User: The target is a DUF2203 family protein from Bacillaceae.

Target sequence: MFRKYFGLKEANAVLPDVREEMVHLQHLQHEYKTSYHHLQAVKKGRLQEDTTFKEDIFVLESAIDFMEIQALQLLQQLEAAGIYIKSIEKGIVAFPARLDGKSIFLSWKQGEEYISYYYEWSESMEHRRTIGKTDDD

Starting nanobody, numbered sequentially along the chain: QVQLVESGGGLVQAGGSLRLSCAASGIFLFYYFVGWYRQAPGKERELVAGIDNDDDETYYADSVKGRFTISRDNAKNTVYLQMNSLKPEDTAVYYCAASVFPGSPNAYWGQGTQVTVSS

Structure prediction before any mutation:
Amino acid sequence: MFRKYFGLKEANAVLPDVREEMVHLQHLQHEYKTSYHHLQAVKKGRLQEDTTFKEDIFVLESAIDFMEIQALQLLQQLEAAGIYIKSIEKGIVAFPARLDGKSIFLSWKQGEEYISYYYEWSESMEHRRTIGKTDDD
Amino acid sequence: QVQLVESGGGLVQAGGSLRLSCAASGIFLFYYFVGWYRQAPGKERELVAGIDNDDDETYYADSVKGRFTISRDNAKNTVYLQMNSLKPEDTAVYYCAASVFPGSPNAYWGQGTQVTVSS
């Protein structure tokens, strides 16, 4: 199913680039939400039906479509590299890996310096565990 | 080479049940918002159920609440729509779509599966 499995060192090595792409996705999401609300207000308002009004709606709709396409392209590029954005809003990224023959995700959340957690493929990010060295304590 | 393939449609009597499946290849559905849409003849396509890629939060249109259940099987890369207590008004072509933003038409779309509910 997964295109690539990461080692911990490998995943941490690309993390700076992933951080930058997450910020870009978050900016796109913010601009998308703002523009979508603006478009809805313009359409719901009792605005004039002149030529300028139709052009304003066209420009807004085009900008929204462009932002959606940009976000999709960024996600597609990350997926092609084997990296998955779990949440844009919360800044959560998953890297497929193997641990003791099991498929897992190495988990990173924005604000964390390095990848220090994992969870099994069937689990949610909320059940993530610390990447252990030698156990006990 | 992304594909979304719907299955499970067909003819059913009113009050019956169907389970639709949306299986994906080329992408992982659990990283997308996945929606089931339907379009009856002469009507606009409408979102009837959705499942968010974050926390698996679900959405249902008022017309299907309590009757339809969306669910996800990450191991099979598949999203399901369980449709119970079907009514003739549920007759439509059902499409699954995977998008970055919830409800966005800029999505990967399946080809659709026909659901027909007879009286």

Advisor: All structures and binding outcomes here are predictions from modeled complexes, not measurements.

User: The first trial changes the binder's tyrosine 31 to leucine, phenylalanine 101 to leucine, serine 104 to alanine and proline 105 to glycine. What happens?

Advisor: It ranks worse than the starting design, which remains the incumbent. Originally, Tyr31 in CDR1 lies against target Tyr84, Ile85, Lys86 and Phe105. In CDR3, Phe101 meets target Gln29, Tyr32, Glu68 and Ala71, while Ser104 hydrogen-bonds to Glu68. The variant has no reliable pose, and no single mutation can be blamed.

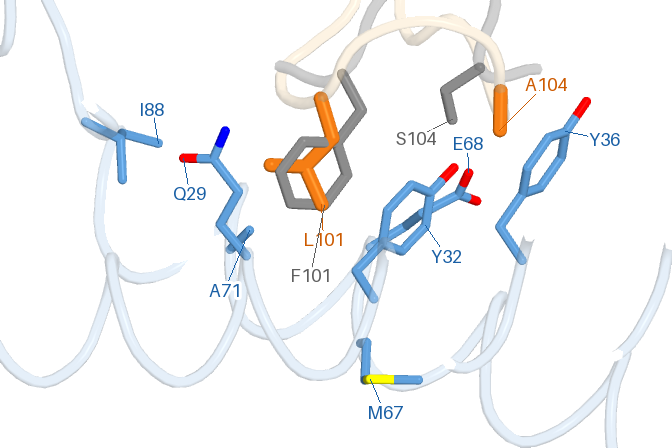
Phenylalanine 101 to leucine and serine 104 to alanine near target Tyr32, Glu68 and Ala71, with old side chains gray, new ones orange and target residues blue. Only one of the repeated predictions is pictured each time, with dashes for its possible hydrogen bonds; the discussion ignores those that don't recur across predictions.

User: What about tyrosine 108 to valine?

Advisor: It ranks lower. This CDR3 tyrosine rests on target Leu72 and hydrogen-bonds to Gln76. The variant's placement is uncertain, but valine lacks both the reach and the hydroxyl, probably costing those contacts.

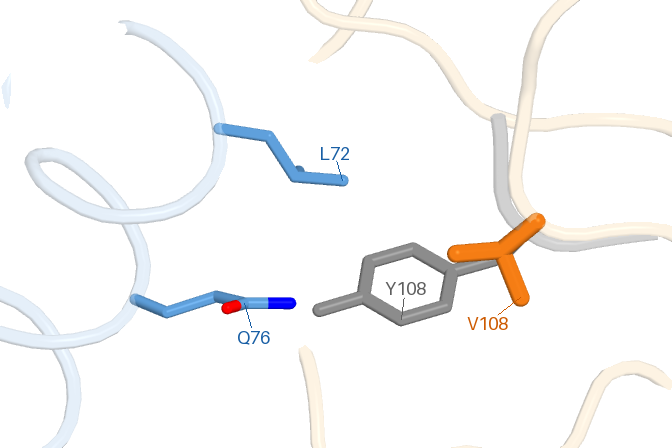
Tyrosine 108 to valine, overlaid on the earlier pose, beside target Leu72 and Gln76.

User: And asparagine 53 to glutamate?

Advisor: That is predicted to be deleterious. Asn53, in CDR2, hydrogen-bonds with target Lys86, including its backbone. Glutamate's side chain cannot donate a hydrogen bond and may bring charge somewhere unsuitable, though no dependable pose shows this.

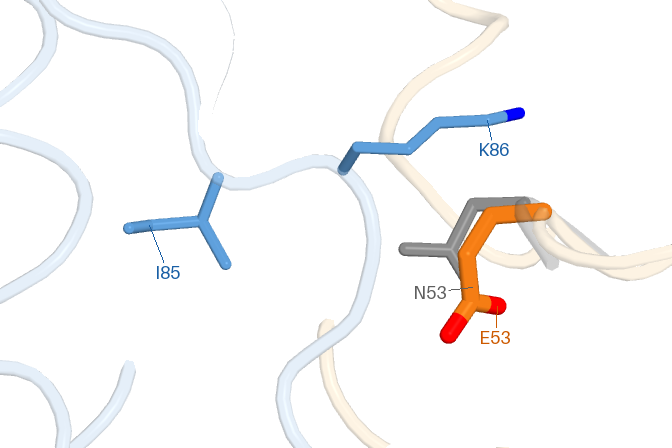
Asparagine 53 to glutamate beside target Ile85 and Lys86.

User: How about tyrosine 31 to leucine, aspartate 54 to leucine, valine 100 to proline and serine 104 to lysine?

Advisor: The combination ranks worse. It removes Asp54's salt bridge to target Lys90 and hydrogen bond to Ser87, and replaces three other contacting residues. The resulting complex is too uncertain to interpret.

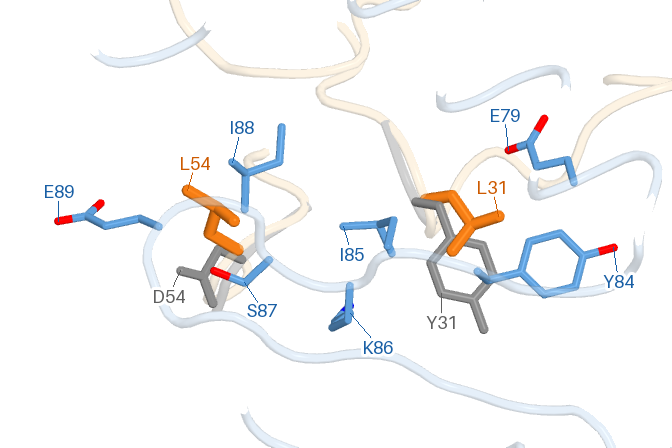
Tyrosine 31 to leucine and aspartate 54 to leucine, overlaid on the earlier pose, near target Tyr84, Lys86 and Ser87.

User: What does asparagine 106 to arginine do?

Advisor: It is predicted to be neutral and is not kept. Asn106, in CDR3, hydrogen-bonds to target Glu68. Arginine instead forms a salt bridge with Asp65 and lies along Glu68, Ile69 and Leu72, apparently an even trade.

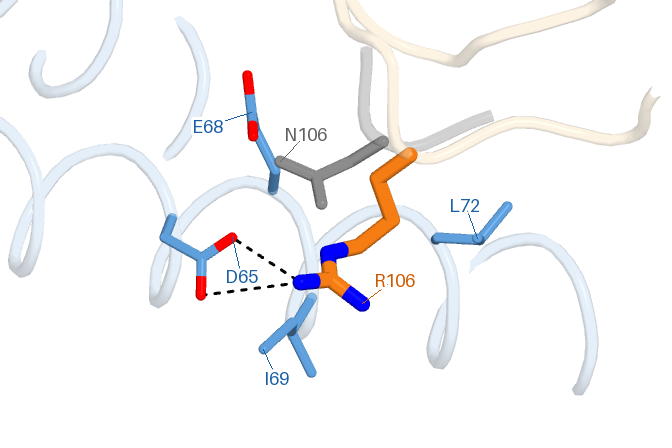
Asparagine 106 to arginine among target Asp65, Glu68, Ile69 and Leu72.

User: And valine 100 to alanine?

Advisor: This ranks far better and becomes the incumbent. In CDR3, valine contacts target Ala71, Leu72 and Leu75, while alanine keeps only Ala71 and Leu72. Binder Asn53 loses its bond to the Lys86 backbone, but CDR1 gains: the backbones of Gly26 and Phe28 hydrogen-bond to target Arg3 and Glu79, respectively. A smaller side chain against the helix may let the whole binder settle better.

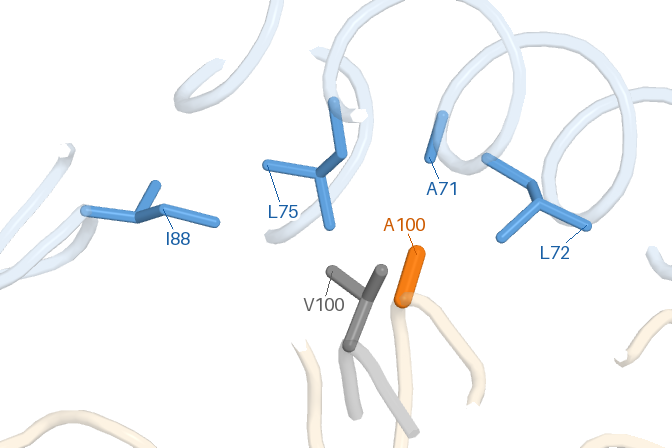
Valine 100 to alanine against target Ala71, Leu72 and Leu75.

User: What about its neighbor, serine 99 to isoleucine?

Advisor: It ranks far lower. Ser99 only grazes target Leu72, so lost contacts explain little. A branched side chain might crowd the helix or distort CDR3, but the variant's pose is unresolved.

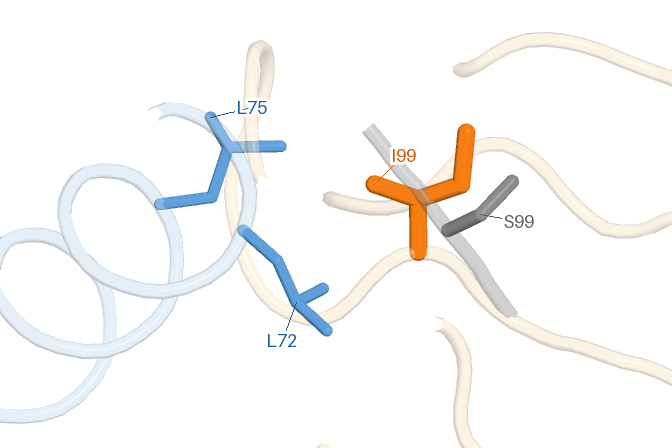
Serine 99 to isoleucine, overlaid on the earlier pose, near target Leu72 and Leu75.

User: How does asparagine 53 to isoleucine fare?

Advisor: It is predicted to bind more tightly and is carried forward. In the incumbent, Asn53 hydrogen-bonds with target Tyr84 and Ile85, whereas isoleucine leans on Leu75. Binder Tyr32 gains contact with Gln76, and Pro102's backbone bonds to target Tyr32, although Tyr108 leaves Leu72. A nonpolar neighborhood could explain why isoleucine helps where glutamate hurts.

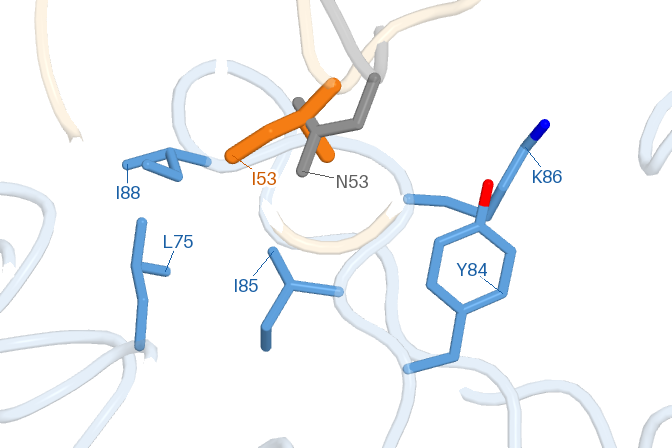
Asparagine 53 to isoleucine near target Leu75, Tyr84 and Ile85.

User: And phenylalanine 28 to tryptophan?

Advisor: That ranks much worse. This CDR1 phenylalanine nestles against target Met1, Phe2, Arg3 and Glu79. Tryptophan keeps the backbone bond to Glu79 and adds one to Met1, but its packing shrinks to Met1 alone. The larger ring seems to fit poorly.

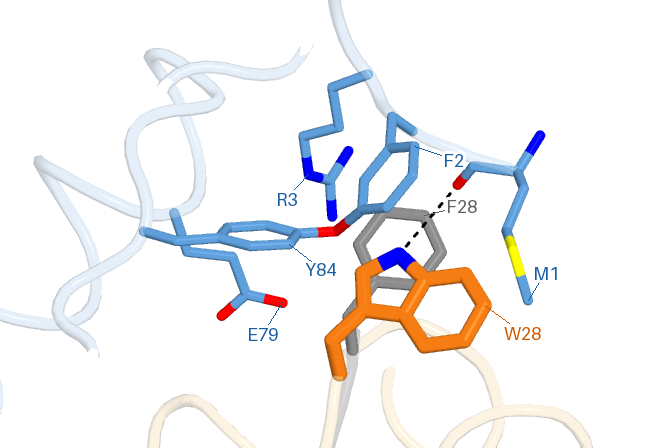
Phenylalanine 28 to tryptophan near target Met1, Phe2, Arg3 and Glu79.

User: What about tyrosine 31 to serine, isoleucine 53 to asparagine, aspartate 55 to glycine and serine 104 to alanine?

Advisor: They rank about level with the incumbent, which stays. Ser31 replaces tyrosine's packing on target Phe2, Glu79, Ile83 and Tyr84 with a hydrogen bond to the Ile85 backbone. Asn53 trades Leu75 for the Lys86 backbone, Gly55 makes no lasting contact, and Ala104 touches Glu68 without serine's hydrogen bond. Gains and losses may cancel.

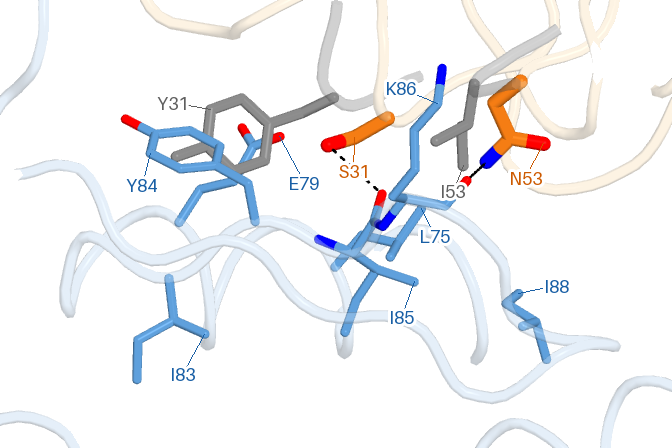
Tyrosine 31 to serine and isoleucine 53 to asparagine near target Leu75, Tyr84, Ile85 and Lys86.

User: And glycine 26 to proline, tyrosine 31 to arginine, tyrosine 32 to phenylalanine and proline 102 to glutamate?

Advisor: Together they are predicted to bind far more weakly. The binder adopts a different pose, losing Gly26's hydrogen bond to target Arg3 and Pro102's to target Tyr32. Binder residue 32 abandons Leu72, Leu75, Gln76 and Glu79 for target Tyr32, Lys33 and Tyr36. Arg31's new salt bridge to Glu68 apparently cannot compensate.

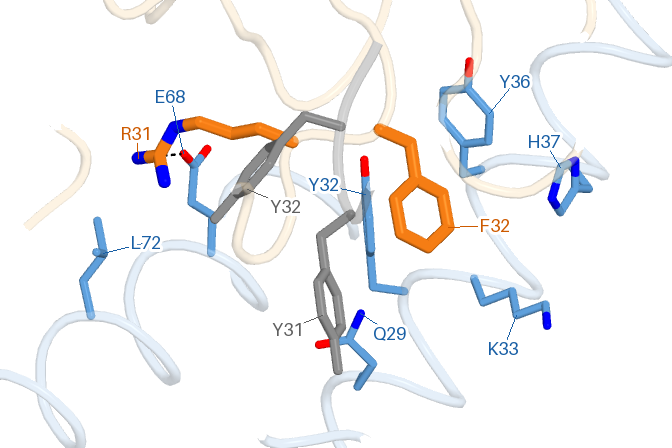
Tyrosine 32 to phenylalanine and tyrosine 31 to arginine near target Tyr32, Lys33, Tyr36 and Glu68, with the old binder overlaid on the new pose.

User: How about phenylalanine 28 to glutamate, tyrosine 31 to phenylalanine, aspartate 54 to alanine and serine 104 to asparagine?

Advisor: This set ranks far lower, without a trustworthy pose. Replacing Phe28's ring with a negative charge near target Phe2 and Glu79 is a plausible cause, but so is losing Asp54's hydrogen bond to Ser87.

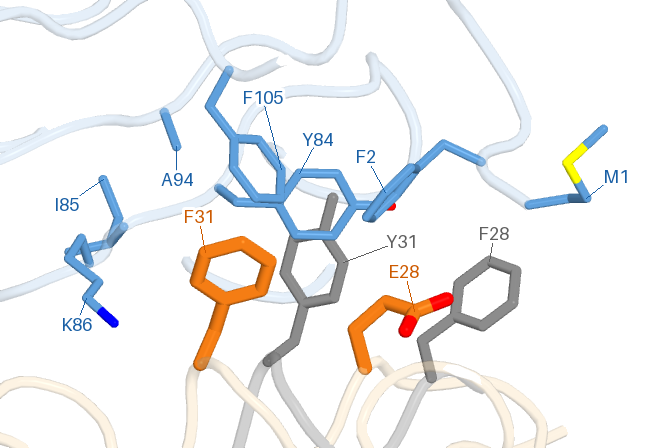
Tyrosine 31 to phenylalanine and phenylalanine 28 to glutamate near target Met1, Phe2 and Tyr84.

User: What does proline 105 to threonine do alone?

Advisor: The ranking barely moves, so the incumbent stands. Either residue merely brushes target Glu68. Binder Tyr32 loses contact with Gln76, and Phe101 with Glu68, at little apparent cost.

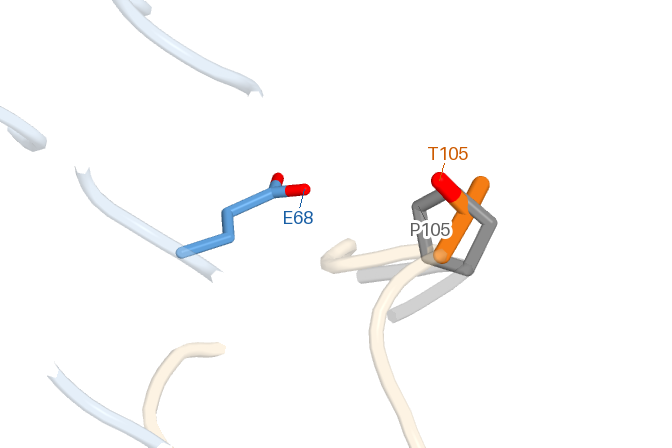
Proline 105 to threonine beside target Glu68.

User: And tyrosine 31 to serine, aspartate 56 to serine, serine 104 to alanine and proline 105 to threonine?

Advisor: This ranks higher, and all four mutations enter the incumbent. The pose shifts. Ser31 again bonds to the target's Ile85 backbone, Ala104 rests on Glu68, and Thr105's backbone now hydrogen-bonds to Glu68. Position 56 has no stable contact before or after. Binder Phe28 trades Met1 and Arg3 for Tyr84, while Phe30 gains Lys86 and target Phe105. Shrinking residue 31 may make room for these rings, but the credit belongs to the combination.

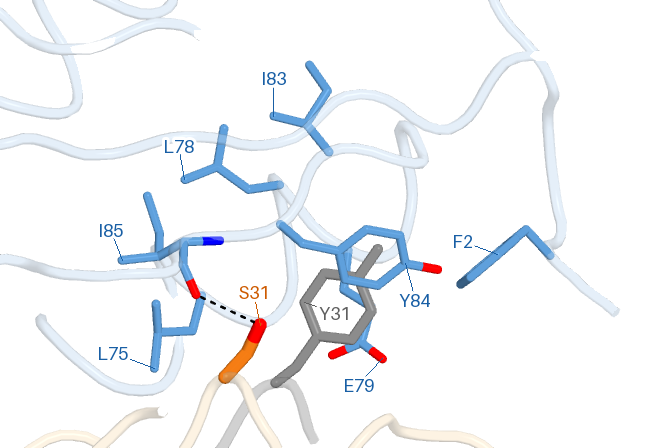
Tyrosine 31 to serine near target Glu79, Tyr84 and Ile85.

User: What about serine 31 to glycine, alanine 100 to leucine, glycine 103 to tyrosine and alanine 104 to glycine?

Advisor: They are predicted to be strongly deleterious. Gly31 loses the bond to target Ile85, and Gly104 hardly reaches Glu68. Leu100 adds contact with Leu72 and Tyr103 with Tyr36, yet binder Ile27 and Phe28 lose their hold on Glu79. Bulk at 100 may unseat CDR1, consistent with alanine outranking valine, though this trial cannot isolate it.

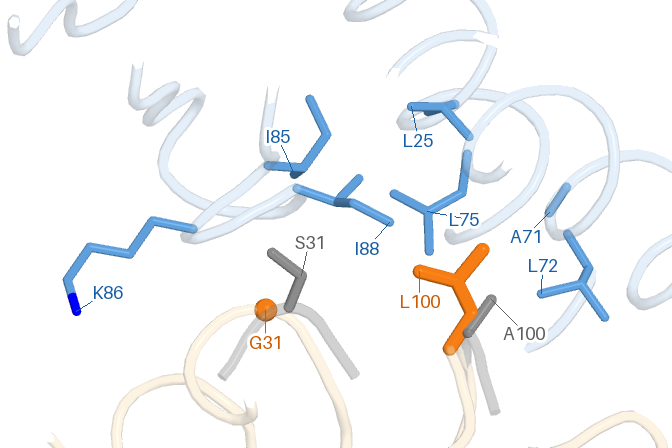
Alanine 100 to leucine and serine 31 to glycine near target Ala71, Leu72, Leu75 and Ile85.

User: And phenylalanine 30 to glycine, serine 31 to arginine, tyrosine 32 to histidine and aspartate 54 to asparagine?

Advisor: The variant ranks far worse. Gly30 gives up packing on target Phe2, Tyr84, Lys86 and Phe105. His32 loses tyrosine's hydrogen bond to Glu79 and its close fit on Leu72 and Leu75, and Asn54 forfeits a salt bridge with Lys86. Arg31 pairs with Glu79, seemingly too little to offset all that.

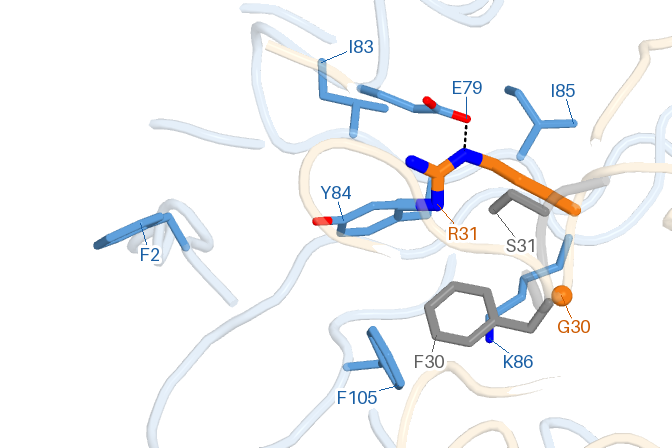
Serine 31 to arginine and phenylalanine 30 to glycine near target Phe2, Glu79, Tyr84 and Phe105.

User: Which design is best overall?

Advisor: The incumbent carrying Ser31, Ile53, Ser56, Ala100, Ala104 and Thr105 ranks far better than the start, with a confidently modeled interface.

Its sequence is: QVQLVESGGGLVQAGGSLRLSCAASGIFLFSYFVGWYRQAPGKERELVAGIDIDDSETYYADSVKGRFTISRDNAKNTVYLQMNSLKPEDTAVYYCAASAFPGATNAYWGQGTQVTVSS

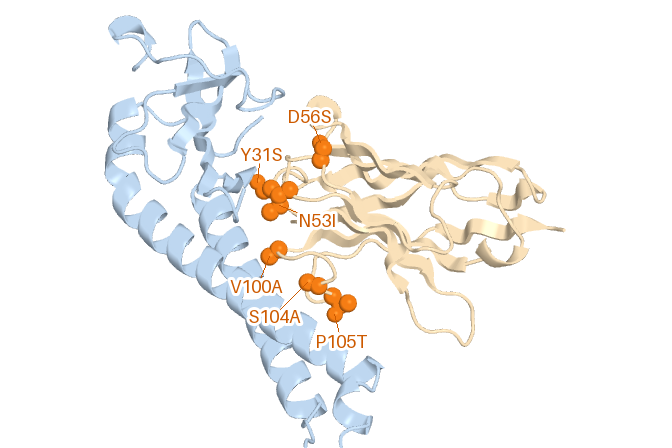
The whole final complex, with the target pale blue, the binder pale orange and side chains that differ from the start as orange spheres.

User: What does this target want from a binder?

Advisor: The predictions favor a small side chain at binder position 100, against target Ala71 and Leu75, and a hydrophobic one at 53, finally beside Lys86 and Ile88. These have direct support from single mutations, as does keeping Phe28, Ser99 and Tyr108.

Aromatics carry much of the modeled interface. Binder Phe28 and Phe30 cover target Phe2 and Tyr84, and Phe101 meets target Leu28, Gln29, Tyr32, Ala71 and Ile88. Binder Tyr32 and Tyr108 both contact Leu72 while hydrogen-bonding to Glu79 and Gln76, respectively.

Polar contacts complete the fit: binder Ser31 with the Ile85 backbone, Asp54 with Lys86, and Thr105 and Asn106 with Glu68, where Arg106 is also tolerated in an earlier design.

The predictions argue against extra bulk at 28, 99 and probably 100, glutamate at 53, and trading well-seated aromatic packing for a new salt bridge.